Reshaping a nanobody against an HTH hxlR-type domain-containing protein

A helical glutamate, with the nanobody's CDR1 gathered around it, is the landmark of this site on the target, an HTH hxlR-type domain-containing protein. All structures and effects on binding here come from computation, not experiment.

Target sequence: MFKFRGNEYPCCASLTMGIIGGKWKTVILFHLMEKTLRYSELRKEMPTVTERTLSLQLKALEEDGLIKRKVYTSKPPLKVEYSLTDFGKTLIPLIRSIVDWGDLVVEKYT

Starting nanobody: QVQLVETGGGLVQPGGSLRLSCTASGFTISIYIMTWYRQAPGKQRELVAVIGTSGKGTNYTDSVRGRFTISRDNTKNMVYLQMNSLKPEDTAVYYCNVPGLESWGQGTQVTVSS

In silico complex, binder last:
């Protein structure tokens, strides 16, 4: 078992899914591979996710070193931007492959 | 504000064609699965067609397969439904949606009658 940030994983595939798995992390990463986005812009691009869920997903991605958060102001209105880290950018080919495979699922099963 | 606006409905004779359009605003559709639903009077809303992110993966309910074609233009933030060989049973209000989005547009009425 490989330990990573308080969890144990039997293989690299399970480790990867532990980091980027679920409904929203790959969607966030997809948007950020196109450009740096403000929190408000991410919210607009992801209308089916709640603010609480989006904030939790962003925090997890930041803690895992995949995205970086920059705050321009300390008082309202707060301006917060997100972008991929250099390590986060190594996911770009994988994210594209995940989306492509999802299209096959749509064709086959829905 | 997130909106989906459906247009292109109307009255058409059996065997006719209509092209429905869905314009999205307040978000970009580019990564989302997009859907068309329809609701006839007194019936539940039913899925008609689904299109994946790239536009290559599509699927349809059996009653429209071969007659309807879903497509998307991500650069215009639009989704389309080309409806050919229309039948009276296709009469409904048609809606586009993103799976999991709780709000719906007003839809566009399609009426097929002689």
């Amino acid at each position: 078992m490989f330990k990573f940030r308080g969890n144990e994983y039997p293989c690299c595939a399970s480790l990867t899914m532990g980091i980027i798995g679920g409904k929203w992390k790959t969607v966030i990463l997809f948007h950020l591979m196109e450009k740096t986005l403000r929190y408000s812009e991410l919210r607009k691009e992801m209308p089916t996710v709640t603010e609480r869920t989006l904030s939790l997903q962003l925090k997890a991605l930041e803690e895992d070193g995949l995205i970086k958060r920059k705050v321009y102001t300390s008082k309202p209105p707060l301006k917060v931007e997100y972008s991929l880290t250099d390590f986060g950018k190594t996911l770009i080919p994988l994210i594209r492959s995940i989306v492509d495979w999802g299209d096959l699922v749509v064709e086959k099963y829905t | 504000q997130v909106q989906l606006v459906e247009t292109g409905g109307g009255l058409v004779q059996p065997g006719g064609s209509l092209r429905l359009s869905c314009t999205a605003s307040g978000f970009t559709i580019s990564i989302y699965i997009m859907t068309w639903y329809r609701q006839a009077p007194g019936k539940q809303r039913e899925l008609v067609a689904v299109i994946g992110t790239s536009g290559k993966g599509t699927n349809y309910t059996d009653s429209v397969r071969g007659r309807f074609t879903i497509s998307r233009d991500n650069t215009k933030n639009m989704v389309y439904l080309q409806m050919n060989s229309l039948k009276p049973e296709d009469t409904a209000v048609y809606y586009c949606n993103v799976p999991g989005l709780e709000s719906w547009g007003q839809g566009t009425q399609v009426t097929v009658s002689s």

Numbering runs sequentially along each chain, without an antibody scheme. The glutamate is target Glu45, initially met by binder Phe27, Thr28 and Tyr32. CDR2 lies along the target from Val99 to Thr110, and Leu101 of CDR3 rests on target Pro47. Each round mutates the parent sequence, the best nanobody so far.

Round 1. It would seem that I31Y+K56S+G57A leaves predicted affinity higher. In CDR1, Tyr31 keeps isoleucine's packing on target Phe30 and His31 and trades Val27 for Glu34. In CDR2, Ser56 makes no lasting contact, Ala57 settles against target Asp103, and nearby hydrogen bonds rearrange. Aromatic packing may help, but the contributions cannot be separated. All three mutations carry forward.

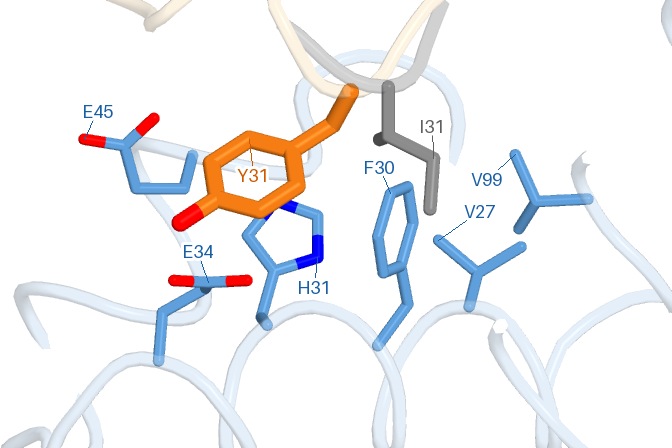
I31Y, with the old side chain gray and the new one orange, beside target Val27, Phe30, His31 and Glu34 in blue. Here and below, any dashes link polar atoms that lie close in one sampled model; only those that persist from model to model count as bonds in the text.

Round 2. Predicted binding after I33W+G52N is far weaker. Binder Ile33 lies against target Val106, while Gly52 grazes Asp103 and Val106. Larger residues may crowd that helix, but the variant has no reliable placement to inspect.

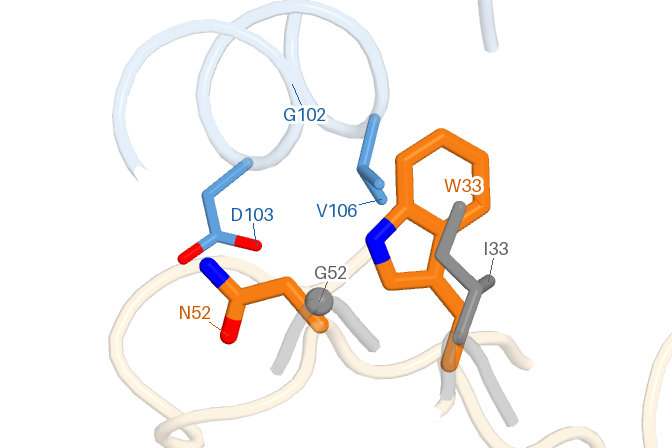
I33W+G52N beside target Gly102, Asp103 and Val106.

Round 3. Relative to the parent sequence, S30K makes a better predicted binder. Binder Ser30 has no stable partner, whereas lysine has the reach and charge to form a salt bridge with target Glu34, the likely source of the gain. Lys30 is kept.

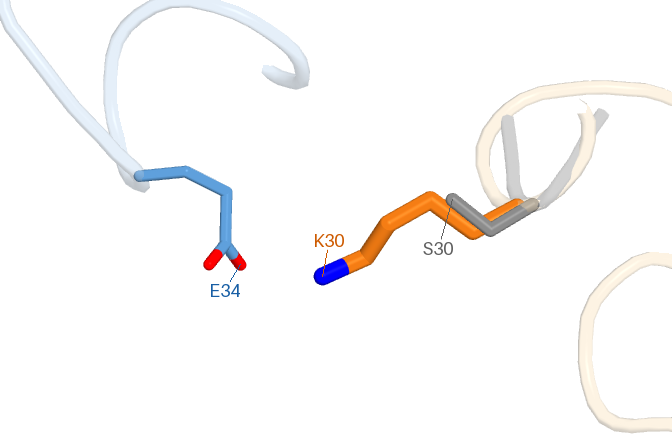
S30K beside target Glu34.

Round 4. Y32H+G52S+T58F appears to leave computed affinity far lower. Binder Tyr32 packs and hydrogen-bonds with target His31 and Glu45, while Gly52 and Thr58 only skim the surface. With no dependable model of the variant, lost CDR1 contacts cannot be distinguished from CDR2 crowding.

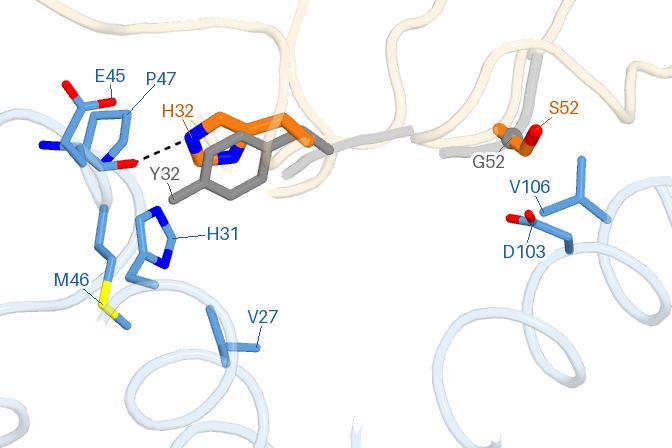
Y32H+G52S with target His31, Glu45, Asp103 and Val106.

Round 5. Modelled binding after F27V+Y32K is far weaker, and no convincing complex emerges. Both binder rings flanking target Glu45 disappear. Lysine might seem a natural partner for glutamate, but its charge apparently cannot compensate in this combination.

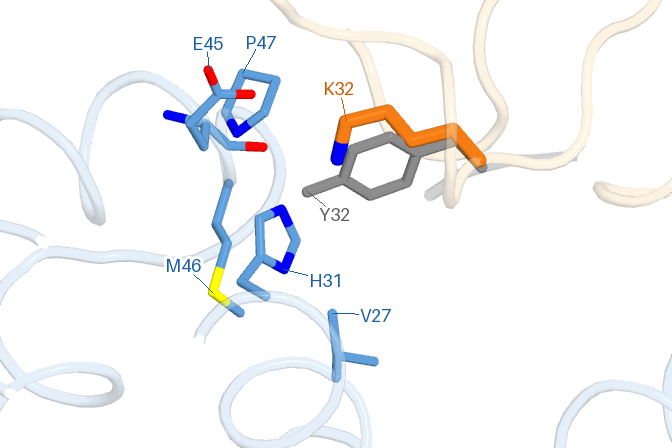
Y32K, laid onto the earlier design's pose, near target His31, Glu45 and Pro47.

Round 6. Against the parent sequence, T28S gives a roughly equivalent predicted binder. Serine preserves both the backbone and side-chain hydrogen bonds to target Glu45, suggesting that threonine's methyl adds little. Thr28 stays.

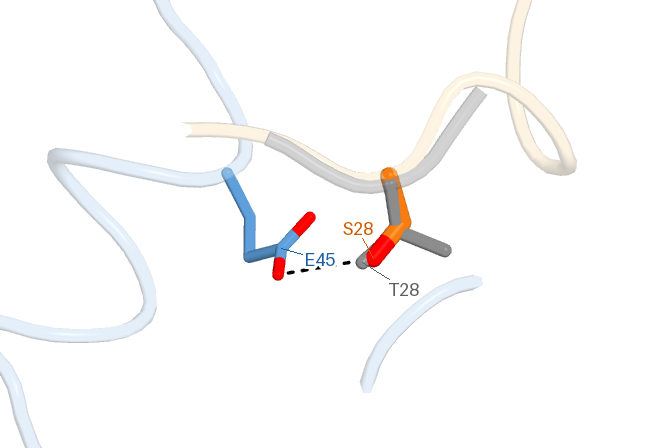
T28S beside target Glu45.

Round 7. F27L seems to lower predicted affinity. Leucine still touches target Pro47 but loses phenylalanine's packing on Glu45. The broad, flat ring probably spans the two more effectively.

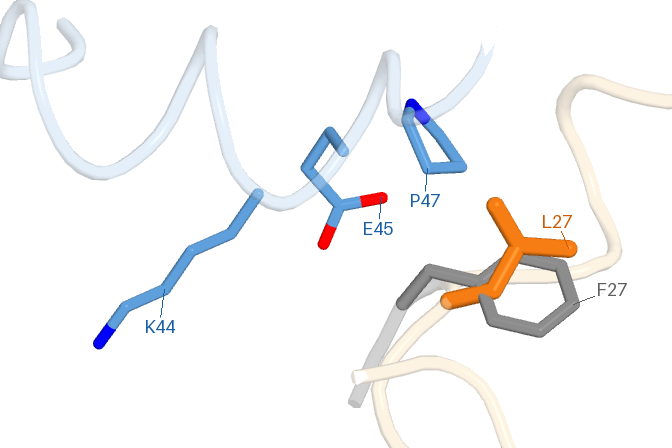
F27L with target Lys44, Glu45 and Pro47.

Round 8. Computed binding after G26E is about the same. Where glycine only brushes target Lys44, glutamate packs against it and forms a salt bridge. The cost of shedding water may cancel the benefit, and the mutation is not adopted here.

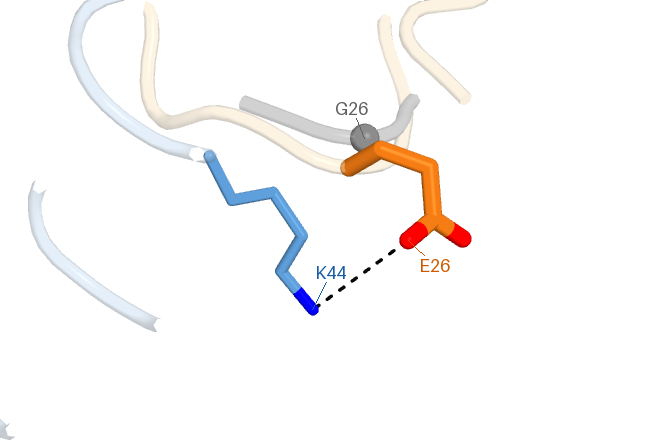
G26E beside target Lys44.

Round 9. Y32W is predicted to make a better binder than the parent sequence. Tryptophan gives up tyrosine's hydrogen bond to target His31 and its packing on Glu45, but still bonds to the Glu45 backbone. Its packing now extends beyond target His31 to Trp24, Val27, Met46 and Thr48, so the indole probably fills this largely nonpolar patch better. Trp32 carries forward.

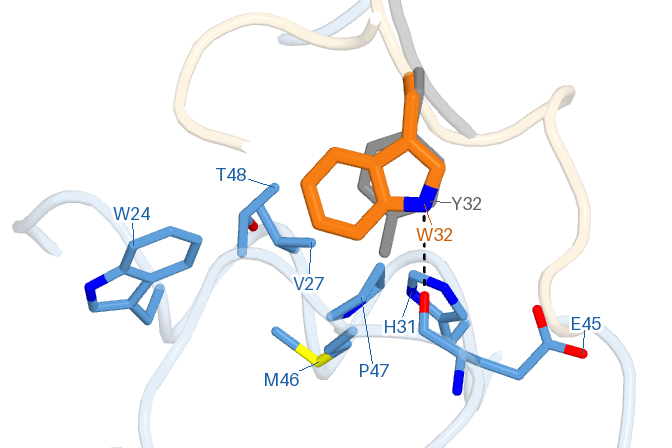
Y32W among target Trp24, Val27, His31, Glu45, Met46 and Thr48.

Round 10. T28S, now alongside Trp32, seems to leave predicted affinity about where it was. The hydrogen bonds to target Glu45 again survive, and the parent sequence retains threonine.

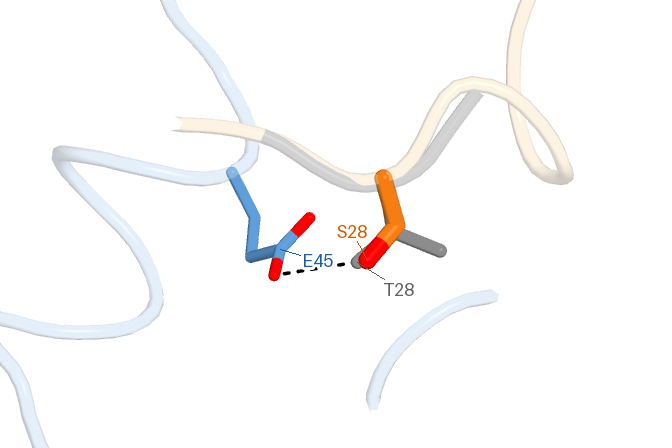
T28S with target Glu45.

Round 11. Expected binding after T28S+K30S+W32Y is far weaker. The salt bridge to target Glu34 goes, as does the indole's broad packing, and Ser28 holds Glu45 only through a backbone hydrogen bond. Undoing two earlier gains plausibly explains the drop, though serine may contribute in this setting.

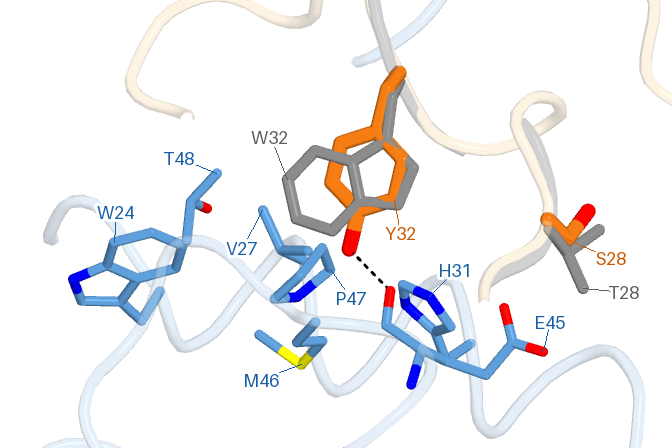
T28S+W32Y with target Trp24, His31, Glu45 and Met46.

Round 12. Compared with the parent sequence, G26E+T53H yields a better predicted binder. Glu26 forms a salt bridge with target Lys44. In CDR2, His53 keeps threonine's packing on target Phe30 and Val99 and its backbone bond to Asp103, adding a side-chain hydrogen bond to that aspartate. Round 8 hints that histidine matters more, but it is never tested alone. Both are kept.

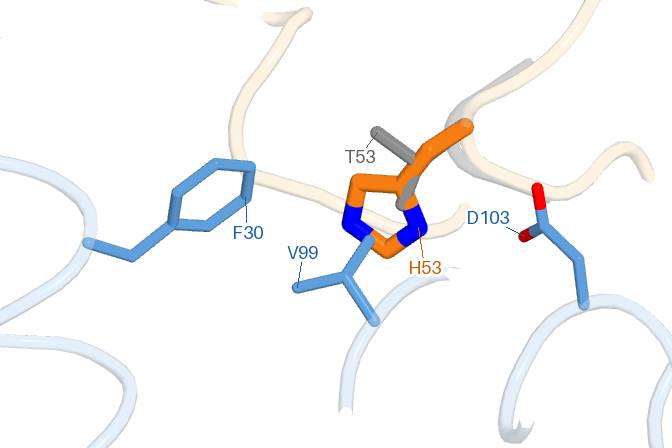
T53H with target Phe30, Val99 and Asp103.

Round 13. It appears that F27W leaves modelled affinity lower. Tryptophan retains the packing on target Glu45 and Pro47 and even adds a hydrogen bond to the Glu45 backbone, so the contacts do not explain the loss.

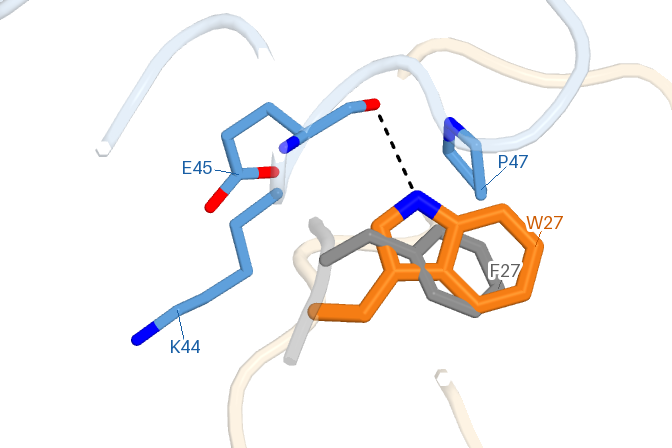
F27W beside target Lys44, Glu45 and Pro47.

Round 14. Predicted binding after N59R is weaker. In CDR2, Asn59 hydrogen-bonds to the backbone of target Val106, Glu107 and Tyr109, whereas arginine merely lies against Tyr109 and Thr110. The short amide seems better matched to the backbone exposed where this helix ends.

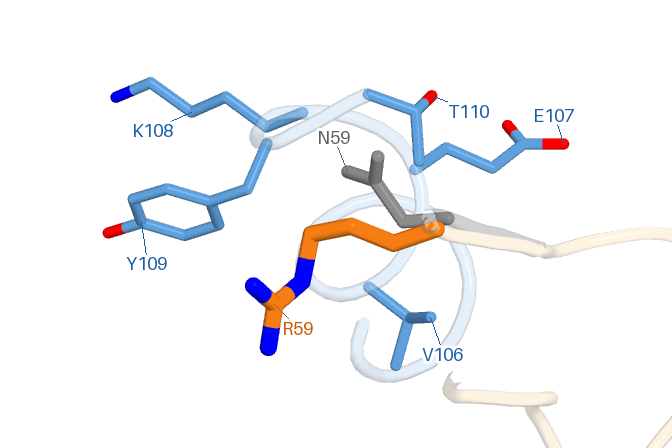
N59R along target Val106 to Thr110.

Round 15. Y31N makes a far poorer predicted binder than the parent sequence. Asparagine still touches target Phe30 and His31 and gains a hydrogen bond to the latter. Elsewhere, binder Glu26 gains packing on target Lys44, but Trp32 loses target Thr48, His53 loses target Phe30, and Ser54 loses its backbone bond to target Asp103. The tyrosine ring may therefore help seat both loops.

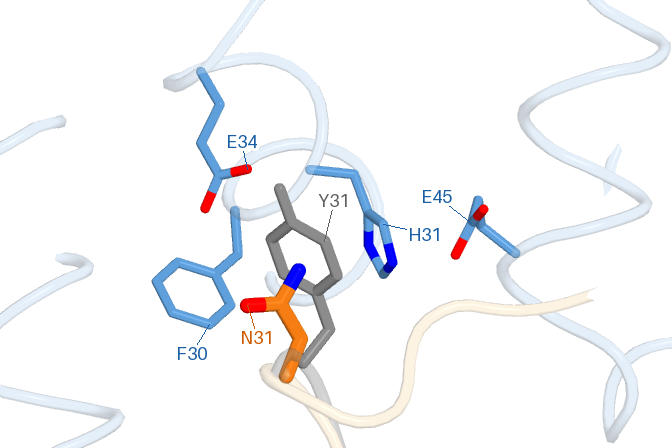
Y31N with target Phe30, His31, Glu34 and Glu45.

Round 16. V98T would seem to lower computed affinity. In CDR3, Val98 rests against target Thr48, which threonine hardly reaches. The shapes are similar, so swapping a methyl for a hydroxyl probably spoils a small nonpolar contact.

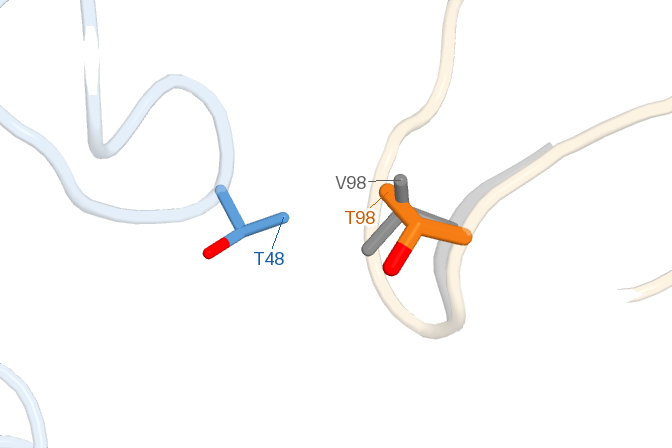
V98T beside target Thr48.

Round 17. Modelled binding after I33N+G100V is far weaker, with no trustworthy bound arrangement. Asparagine replaces a hydrophobic partner of target Val106, and valine adds bulk where CDR3 passes target Thr48. Either could be responsible.

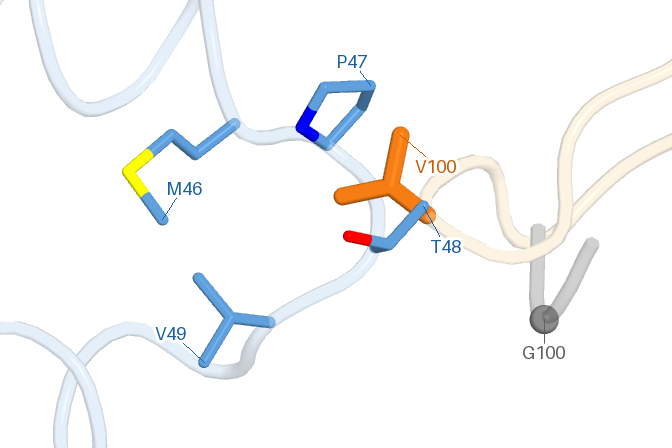
G100V, laid onto the earlier design's pose, near target Met46, Pro47, Thr48 and Val49.

Round 18. Relative to the parent sequence, S56P gives an essentially equivalent predicted binder. Both residues only graze target Glu107, so this CDR2 position seems peripheral. Ser56 stays.

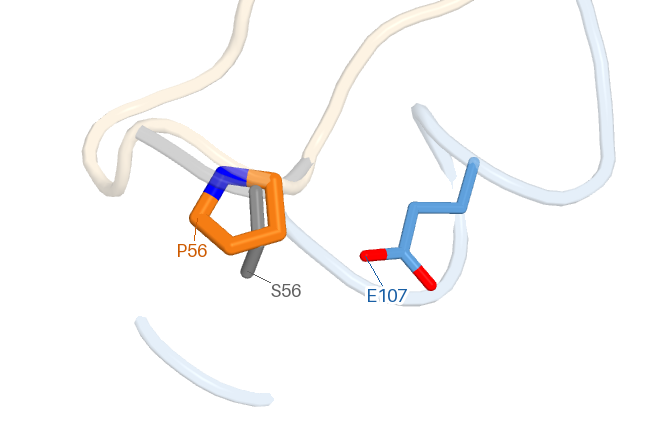
S56P beside target Glu107.

The best design is that of round 12, carrying G26E+S30K+I31Y+Y32W+T53H+K56S+G57A. It is predicted to bind far better than the starting nanobody, with a confidently modelled interface.

Final sequence: QVQLVETGGGLVQPGGSLRLSCTASEFTIKYWIMTWYRQAPGKQRELVAVIGHSGSATNYTDSVRGRFTISRDNTKNMVYLQMNSLKPEDTAVYYCNVPGLESWGQGTQVTVSS

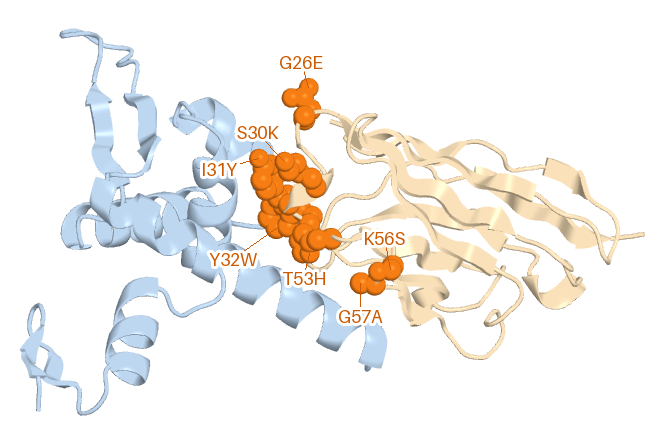
The final complex, with the target pale blue, the binder pale orange and side chains that differ from the start as orange spheres.

The predictions favor an aromatic CDR1 with each ring matched to its place: Phe27 across target Glu45 and Pro47, Tyr31 against target Phe30 and His31, and Trp32 reaching target Trp24 and Met46. Around these, binder position 28 accepts either threonine or serine, and Lys30 usefully pairs with target Glu34. Binder Glu26 also forms a salt bridge, but shows no clear benefit alone.

Beyond that cluster, the favored design meets target Asp103 with the polar His53 and Ser54, holds the helix end with the compact amide of Asn59, and keeps nonpolar Ile33 and Val98 against target Val106 and Thr48, respectively. The predictions argue against leucine or tryptophan at binder position 27, asparagine at 31, arginine at 59 and threonine at 98. Replacing binder Ile33, Gly52 or Gly100, or putting histidine or lysine at 32, also looks risky, though that evidence comes only from combined mutations. Above all, they favor keeping a well-fitting ring over trading it for an extra hydrogen bond.